# Substitutions in a nanobody directed at a c-type cytochrome

The surface covered by this nanobody belongs to an alphaproteobacterial c-type cytochrome associated with methanol metabolism. It comprises several helical segments and adjoining loops, with aromatic and aliphatic side chains interspersed among charged ones. Every statement made here about structure or binding derives from computational prediction, not from measurement.

Target sequence: MQPDGTTDWATFNGFRRYSGNCLACHGPDGAGSSFGPALMESLKVLTYEQFYEVVVNGKTDVNTATTLKMPALGTDRNVMCYIDDIYAYLKARSDRAIGPGRPAKHDPKPPEAAEAEAACMAD

Starting nanobody: QVQLVESGGGLVQAGGSLRLSCAASGSVSSFLVIGWYRQAPGKQRELVAAIKKGGNPLYADSVKGRFTLSRDNAKNTVYLQMNSLKPEDTAVYYCNVNDDGSYWGQGTQVTVSS

Predicted starting complex, target first:
């Protein structure tokens, strides 16, 4: 986050993509729910590579009280094309670099981000 | 239907190099996520390298600078170039492709002798 509270594009887009793809199970702001753990806490111990692997391949036993599962999302373009942005948002929450809620200000989308998105989503 | 066959494993001395290949059959034009994983005896499988469509490769910290993931689209083949091999790299290596489904090869053994 910049000193004036402006969020870079990746973190802002990560907020949007988290909200659309992850929030239903992991709760608002990455803070968890009865369906999935608080990802802002999980990322204090998970490396990016471990996060990436769980998103792609899924995980059984995400909750010891029930048989809840993290689904394998490696085939879902709406997740995978934005996984770096989602991680950036959740890591920023975990590090407390941004507060809860929608970021008020953000940088414009860089051309490289638009190109990478188009390449990933193409099909 | 995608079928994956890994090859290129074998026995190599520490400091040596191997190139793993993962040949894909069937419709491969829209691979979304490609990855290499490894599993040593008695350990959990771990991600070694991955790439999403349109993105840059991701590497595990333990292999950065030594391993390189690449793709030859004309041959529908994914490669893992492994340089400066260490005994700790000994494992079965698997390729994984995600597209309309998630597909795994049966693995190729890499053994690095000290």
């Amino acid at each position: 986050m910049q000193p004036d509270g402006t969020t870079d594009w990746a973190t802002f887009n990560g907020f949007r993509r988290y909200s659309g793809n992850c929030l239903a199970c992991h709760g608002p702001d990455g803070a968890g729910s009865s369906f999935g753990p608080a990802l802002m806490e999980s990322l204090k111990v998970l490396t990016y590579e471990q996060f990436y692997e769980v998103v792609v391949n899924g995980k059984t036993d995400v909750n010891t009280a029930t048989t809840l599962k993290m689904p394998a999302l490696g085939t879902d373009r709406n997740v995978m094309c934005y996984i770096d942005d989602i991680y950036a948002y959740l890591k920023a929450r975990s590090d407390r670099a941004i507060g809860p809620g929608r970021p008020a200000k953000h940088d414009p989308k860089p051309p490289e981000a638009a190109e990478a998105e188009a390449a990933c989503m193409a099909d | 239907q995608v079928q994956l066959v890994e090859s290129g494993g074998g026995l190599v001395q520490a400091g040596g190099s191997l190139r793993l290949s993962c040949a894909a059959s069937g419709s491969v034009s829209s691979f979304l996520v490609i990855g290499w994983y490894r599993q040593a005896p008695g350990k959990q499988r771990e991600l070694v390298a991955a790439i999403k469509k349109g993105g840059n490769p991701l590497y595990a910290d333990s292999v950065k600078g030594r391993f390189t993931l690449s793709r030859d689209n004309a041959k529908n083949t994914v490669y893992l170039q492994m340089n400066s091999l260490k005994p700790e790299d000994t494992a079965v290596y698997y390729c994984n492709v995600n597209d309309d489904g998630s597909y795994w090869g049966q693995g190729t053994q890499v053994t690095v002798s000290s």

Residues are numbered sequentially along each chain, without an antibody numbering scheme. In the starting model, CDR1 lay against target T75, R77 and M80, and CDR3 met the loop at G74 and T75. CDR2 stretched from target Y48 to C120, while framework residues faced E53 and N57. Each candidate was built on the running best, initially this design, and compared with it.

## K52→R

Binder K52, in CDR2, packed against target I83. Replacing it with arginine was predicted to destabilize the complex severely, and no reliable pose emerged. Arginine keeps the positive charge but ends in a broader, flat group; without a pose, it was unclear whether that shape was responsible. The starting design was retained.

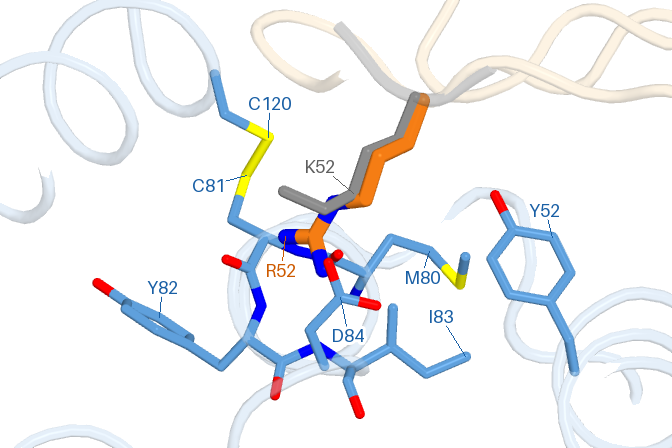
K52→R overlaid on the earlier pose near target M80, I83 and D84, with the old side chain in gray, the new one in orange and target residues in blue. Dashes in these pictures mark polar contacts in a single prediction; the text follows the consensus of the predictions, so the two can differ.

## A50→P

The methyl group of binder A50, in CDR2, rested on target Y52. The proline candidate was predicted to bind far worse and could not be placed with confidence. Proline removes a backbone hydrogen-bond donor and restricts the chain, which may have distorted the strand leading into the loop.

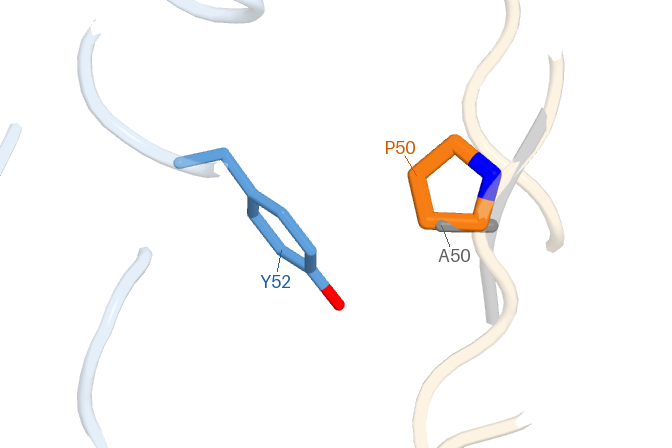
A50→P overlaid on the earlier pose beside target Y52.

## S30→A, L32→G and G54→D

In CDR1, binder S30 grazed target R77 and D123, and L32 packed against T75, R77 and M80. G54, in CDR2, lightly touched A116, A119 and C120. Together the substitutions were computed to be highly unfavorable, leaving the binding geometry uncertain. Loss of the leucine's nonpolar surface was a plausible cause, although the other changes could have contributed.

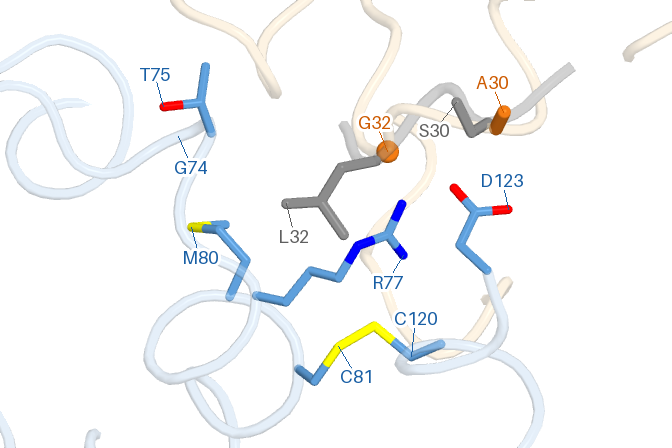
L32→G and S30→A overlaid on the earlier pose near target T75, R77, M80 and D123.

## D99→Y

Binder D99, in CDR3, made only marginal contact with target T75 and R77. Tyrosine here was predicted to strengthen binding, and this candidate became the running best. Y99 merely brushed T75, so direct contacts did not explain the gain. Removing a negative charge, or altering the loop's preferred shape, may have helped.

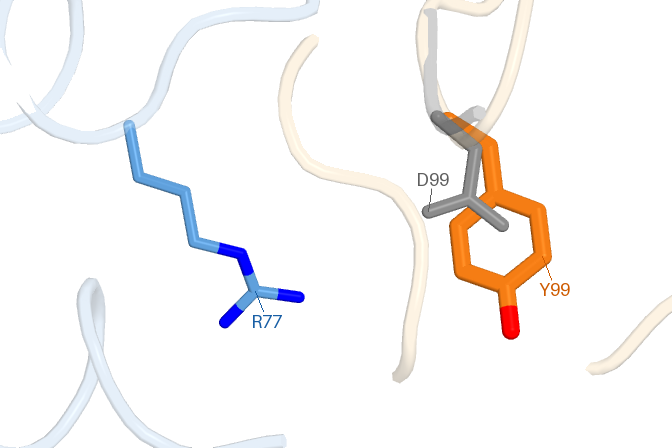
D99→Y shown with target R77.

## L58→H

Binder L58, in CDR2, lay against target Y48, E49 and Y52. Histidine was predicted to leave binding essentially unchanged and was not adopted.

H58 kept the Y48 contact and hydrogen-bonded to E49, but no longer packed on Y52. In the binder framework, L47 shifted from target E53 to Y52, and A60 met E49. That glutamate lost both a like-charge approach from binder D61 and a salt bridge with binder K64. These gains and losses apparently cancelled.

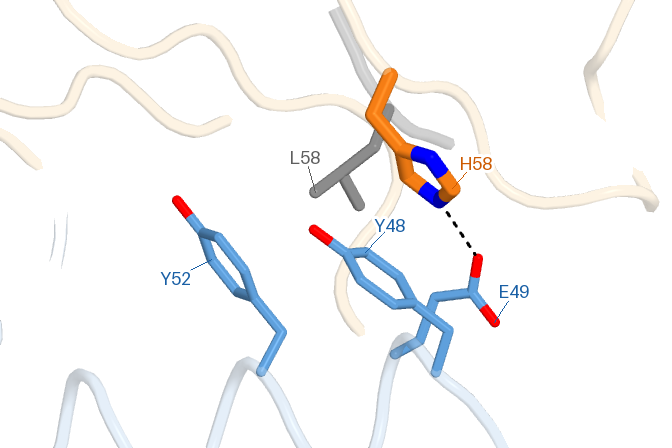
L58→H shown with target Y48, E49 and Y52.

## G101→S

Binder G101, in CDR3, lay at the fringe of the interface, just reaching target T75. Serine was predicted to weaken binding greatly, and no trustworthy pose was obtained. So slight a contact offered little explanation, though glycine permits backbone angles that this loop may have preferred.

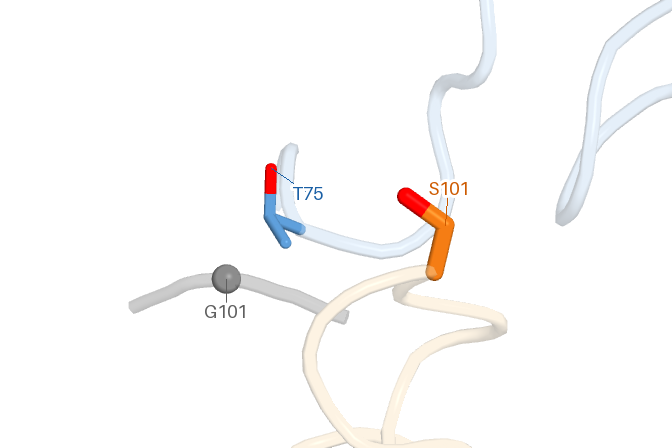
G101→S overlaid on the earlier pose beside target T75.

## K52→R, N98→L and G101→S

This candidate combined substitutions at binder K52, which contacted target I83; N98, which packed on G74 and T75; and G101, which skimmed T75. It was predicted to bind worse, and the running best stood.

R52 formed a salt bridge with target D84, hydrogen-bonded to the M80 backbone and packed on C81 and C120. L98 and S101 kept their predecessors' contacts. Binder L47 gained target Y52, while binder V33 lost M80. Arginine and serine could thus be accommodated in this combination, but the added polar bonds brought no net benefit, possibly because nonpolar packing suffered.

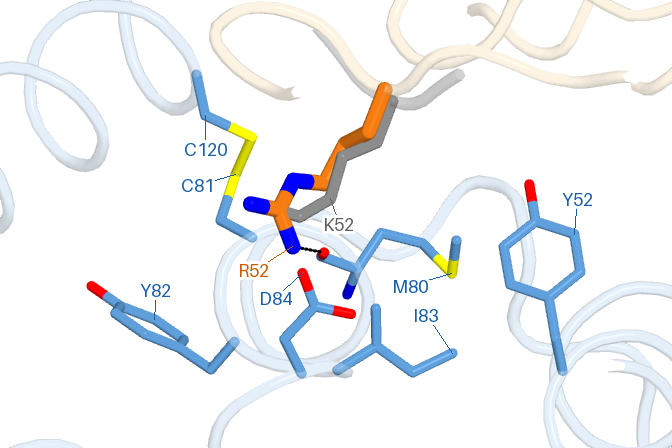
K52→R shown with target M80, C81, D84 and C120.

## L32→M, K52→I and N96→M

In the running best, binder L32 packed along target T75, D76, R77 and M80, and K52 against I83. N96, in CDR3, barely reached N57. The three substitutions were predicted to destabilize the complex greatly and gave no dependable pose. Methionine is more flexible than leucine, and isoleucine lacks lysine's reach and charge, but no single change could be blamed.

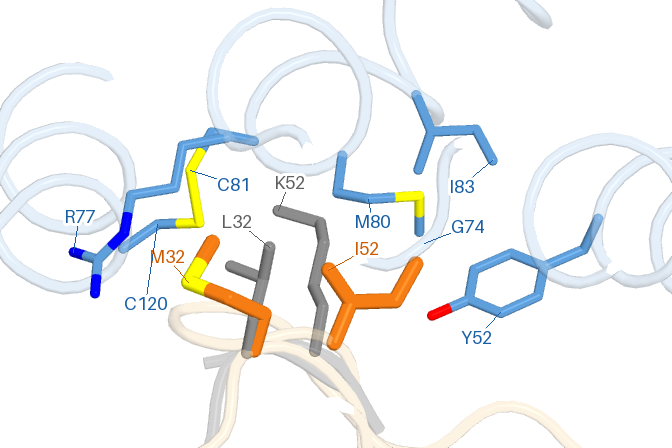
L32→M and K52→I overlaid on the earlier pose near target R77, M80 and I83.

## V33→I, K52→W and K53→R

Binder V33, in CDR1, sat against target V56 and M80, and K52 against I83. K53, in CDR2, packed on C120 and hydrogen-bonded to the A122 backbone, close to the like charge of R77. This set was computed to be strongly unfavorable, with no credible placement on the target. All three side chains grew, so crowding, perhaps from the tryptophan, was a reasonable but unproven explanation.

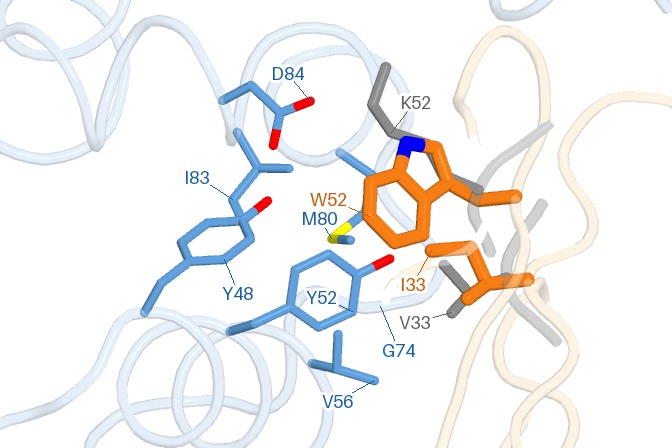
V33→I and K52→W overlaid on the earlier pose near target V56, M80 and I83.

## V33→L, L58→H and D100→S

Binder V33 contacted target V56 and M80, L58 covered Y48, E49 and Y52, and D100, in CDR3, grazed T75. The combination was predicted to stabilize the complex, and all three substitutions were carried into the new running best.

L33 retained V56 and M80 and also reached target G74. H58 packed on Y48 and E49 and hydrogen-bonded to the latter, while S100 remained peripheral. Binder K52 exchanged target I83 for a salt bridge with D84. Binder L47 again moved from E53 to Y52, A60 met E49, and D61 no longer approached that like charge.

Since histidine alone had been neutral, the gain may have come from leucine's longer reach, from removing an acid near a largely acidic surface, or from the changes acting together.

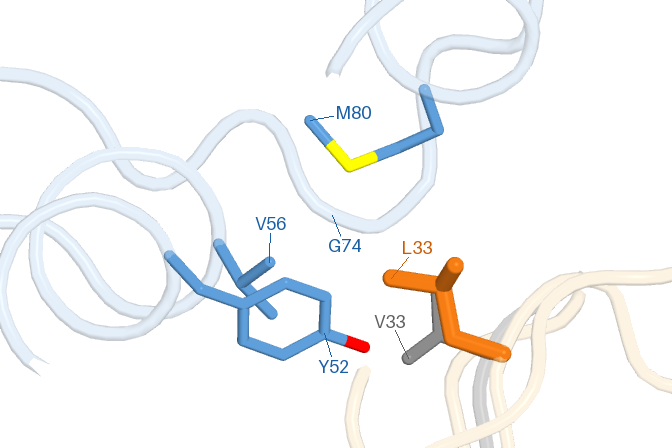
V33→L shown with target Y52, V56, G74 and M80.

## S30→E, L32→D and K52→N

Binder S30 now lightly touched target R77, L32 packed on T75, R77 and M80, and K52 contacted C81 while pairing with D84. This candidate was predicted to bind much worse, and its pose was unresolved. Although the new acids might have paired with R77, the substitutions also put a charge beside M80 and removed the partner of D84, either of which could have been costly.

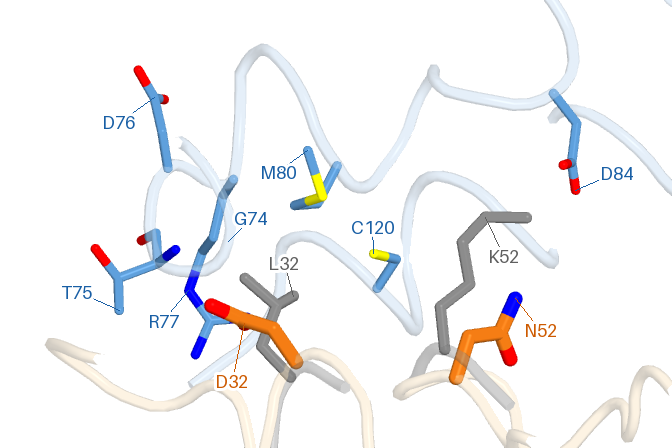
L32→D and K52→N overlaid on the earlier pose near target R77, M80 and D84.

## S30→Y

Binder S30 had only a glancing contact with target R77. A large weakening of binding was predicted for tyrosine, with no convincing pose. The contacts did not account for this, though the bulky ring may have disturbed CDR1.

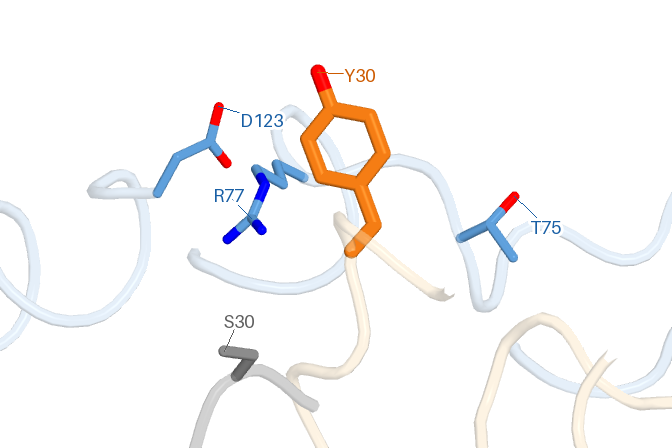
S30→Y overlaid on the earlier pose near target T75, R77 and D123.

## K53→M

Binder K53 lay on target C120 and bonded to the A122 backbone, with the positive R77 nearby. Methionine was computed to be very unfavorable, and the model was too uncertain to assign contacts. Losing the amine's hydrogen bond probably outweighed any relief of charge repulsion.

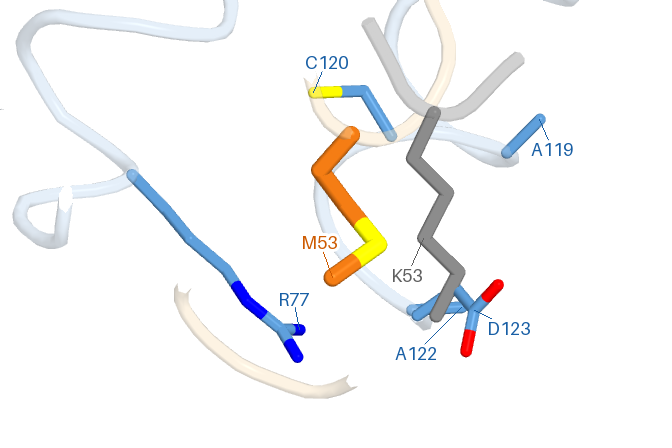
K53→M shown with target R77, C120 and A122.

## L32→N

Binder L32 rested on target T75, R77 and M80. Asparagine was predicted to destabilize the complex sharply, and no pose could be trusted. Its polar amide was presumably a poor match for methionine and the aliphatic stem of arginine. This single substitution supported a role for leucine that the combined changes had only suggested.

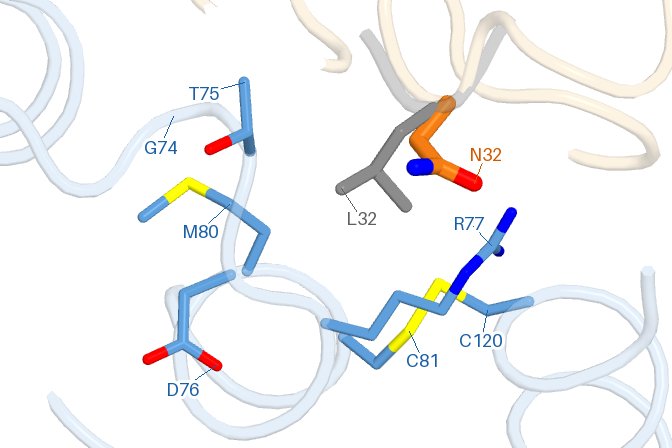
L32→N overlaid on the earlier pose near target T75, R77 and M80.

## N98→F

Binder N98, in CDR3, packed against target G74. With phenylalanine, the nanobody was predicted to bind far worse. F98 kept G74 and added V56, so the extra contact did not explain the result. The ring may have crowded binder L33, which touched the same two residues.

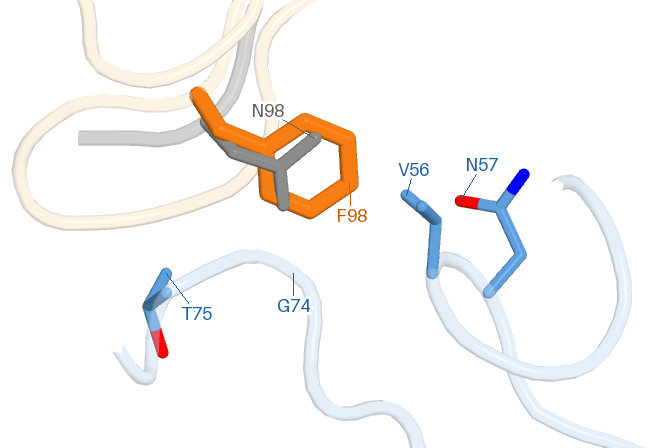
N98→F shown with target V56, N57, G74 and T75.

## N96→D

Binder N96 only just reached target N57. Aspartate was predicted to weaken binding substantially, and the candidate lacked a reliable pose. The shape hardly changed, so the new negative charge, perhaps partly buried or repelled by target E53, was a likely cause.

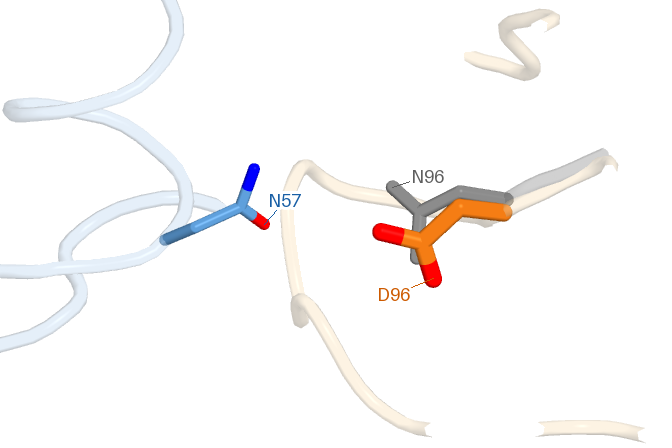
N96→D overlaid on the earlier pose beside target N57.

## The resulting design and the preferences of the target

The best design overall carried V33→L, L58→H, D99→Y and D100→S. It was predicted to bind far better than the starting nanobody, with a confidently modelled interface.

Final nanobody: QVQLVESGGGLVQAGGSLRLSCAASGSVSSFLLIGWYRQAPGKQRELVAAIKKGGNPHYADSVKGRFTLSRDNAKNTVYLQMNSLKPEDTAVYYCNVNYSGSYWGQGTQVTVSS

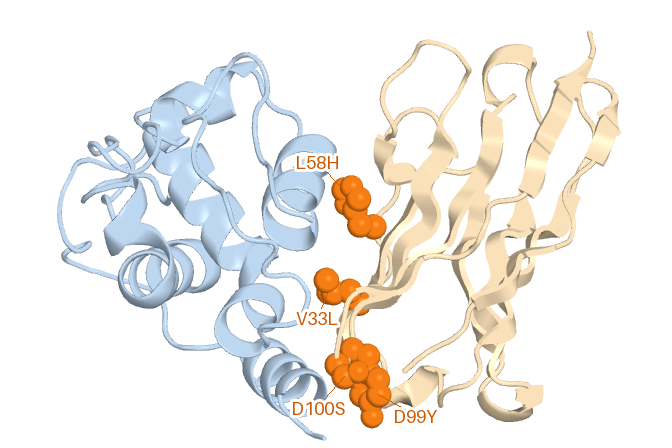
The final complex, with the target in pale blue, the binder in pale orange and side chains differing from the start as orange spheres.

The predictions favored a nonpolar center, with binder L32 and L33 on target M80 and its neighbors, and L47 and a small A50 on Y52. Around it, they favored lysines at binder positions 52 and 53, reaching target D84 and the A122 backbone. At position 58, either leucine or histidine suited the surface at Y48 and E49. Binder Y37 hydrogen-bonded to target N57 and R45 paired with E53, although neither position was varied.

In CDR3, the predictions favored keeping N96, N98 and G101 and replacing the acids at 99 and 100, though only the change at 99 was isolated. They argued against a polar residue at 32, proline at 50, loss of the amine at 53, aromatic bulk at 30 or 98, and an acid at 96. Extra contacts alone did not ensure better predicted binding, and residues that scarcely touched the target could still matter greatly.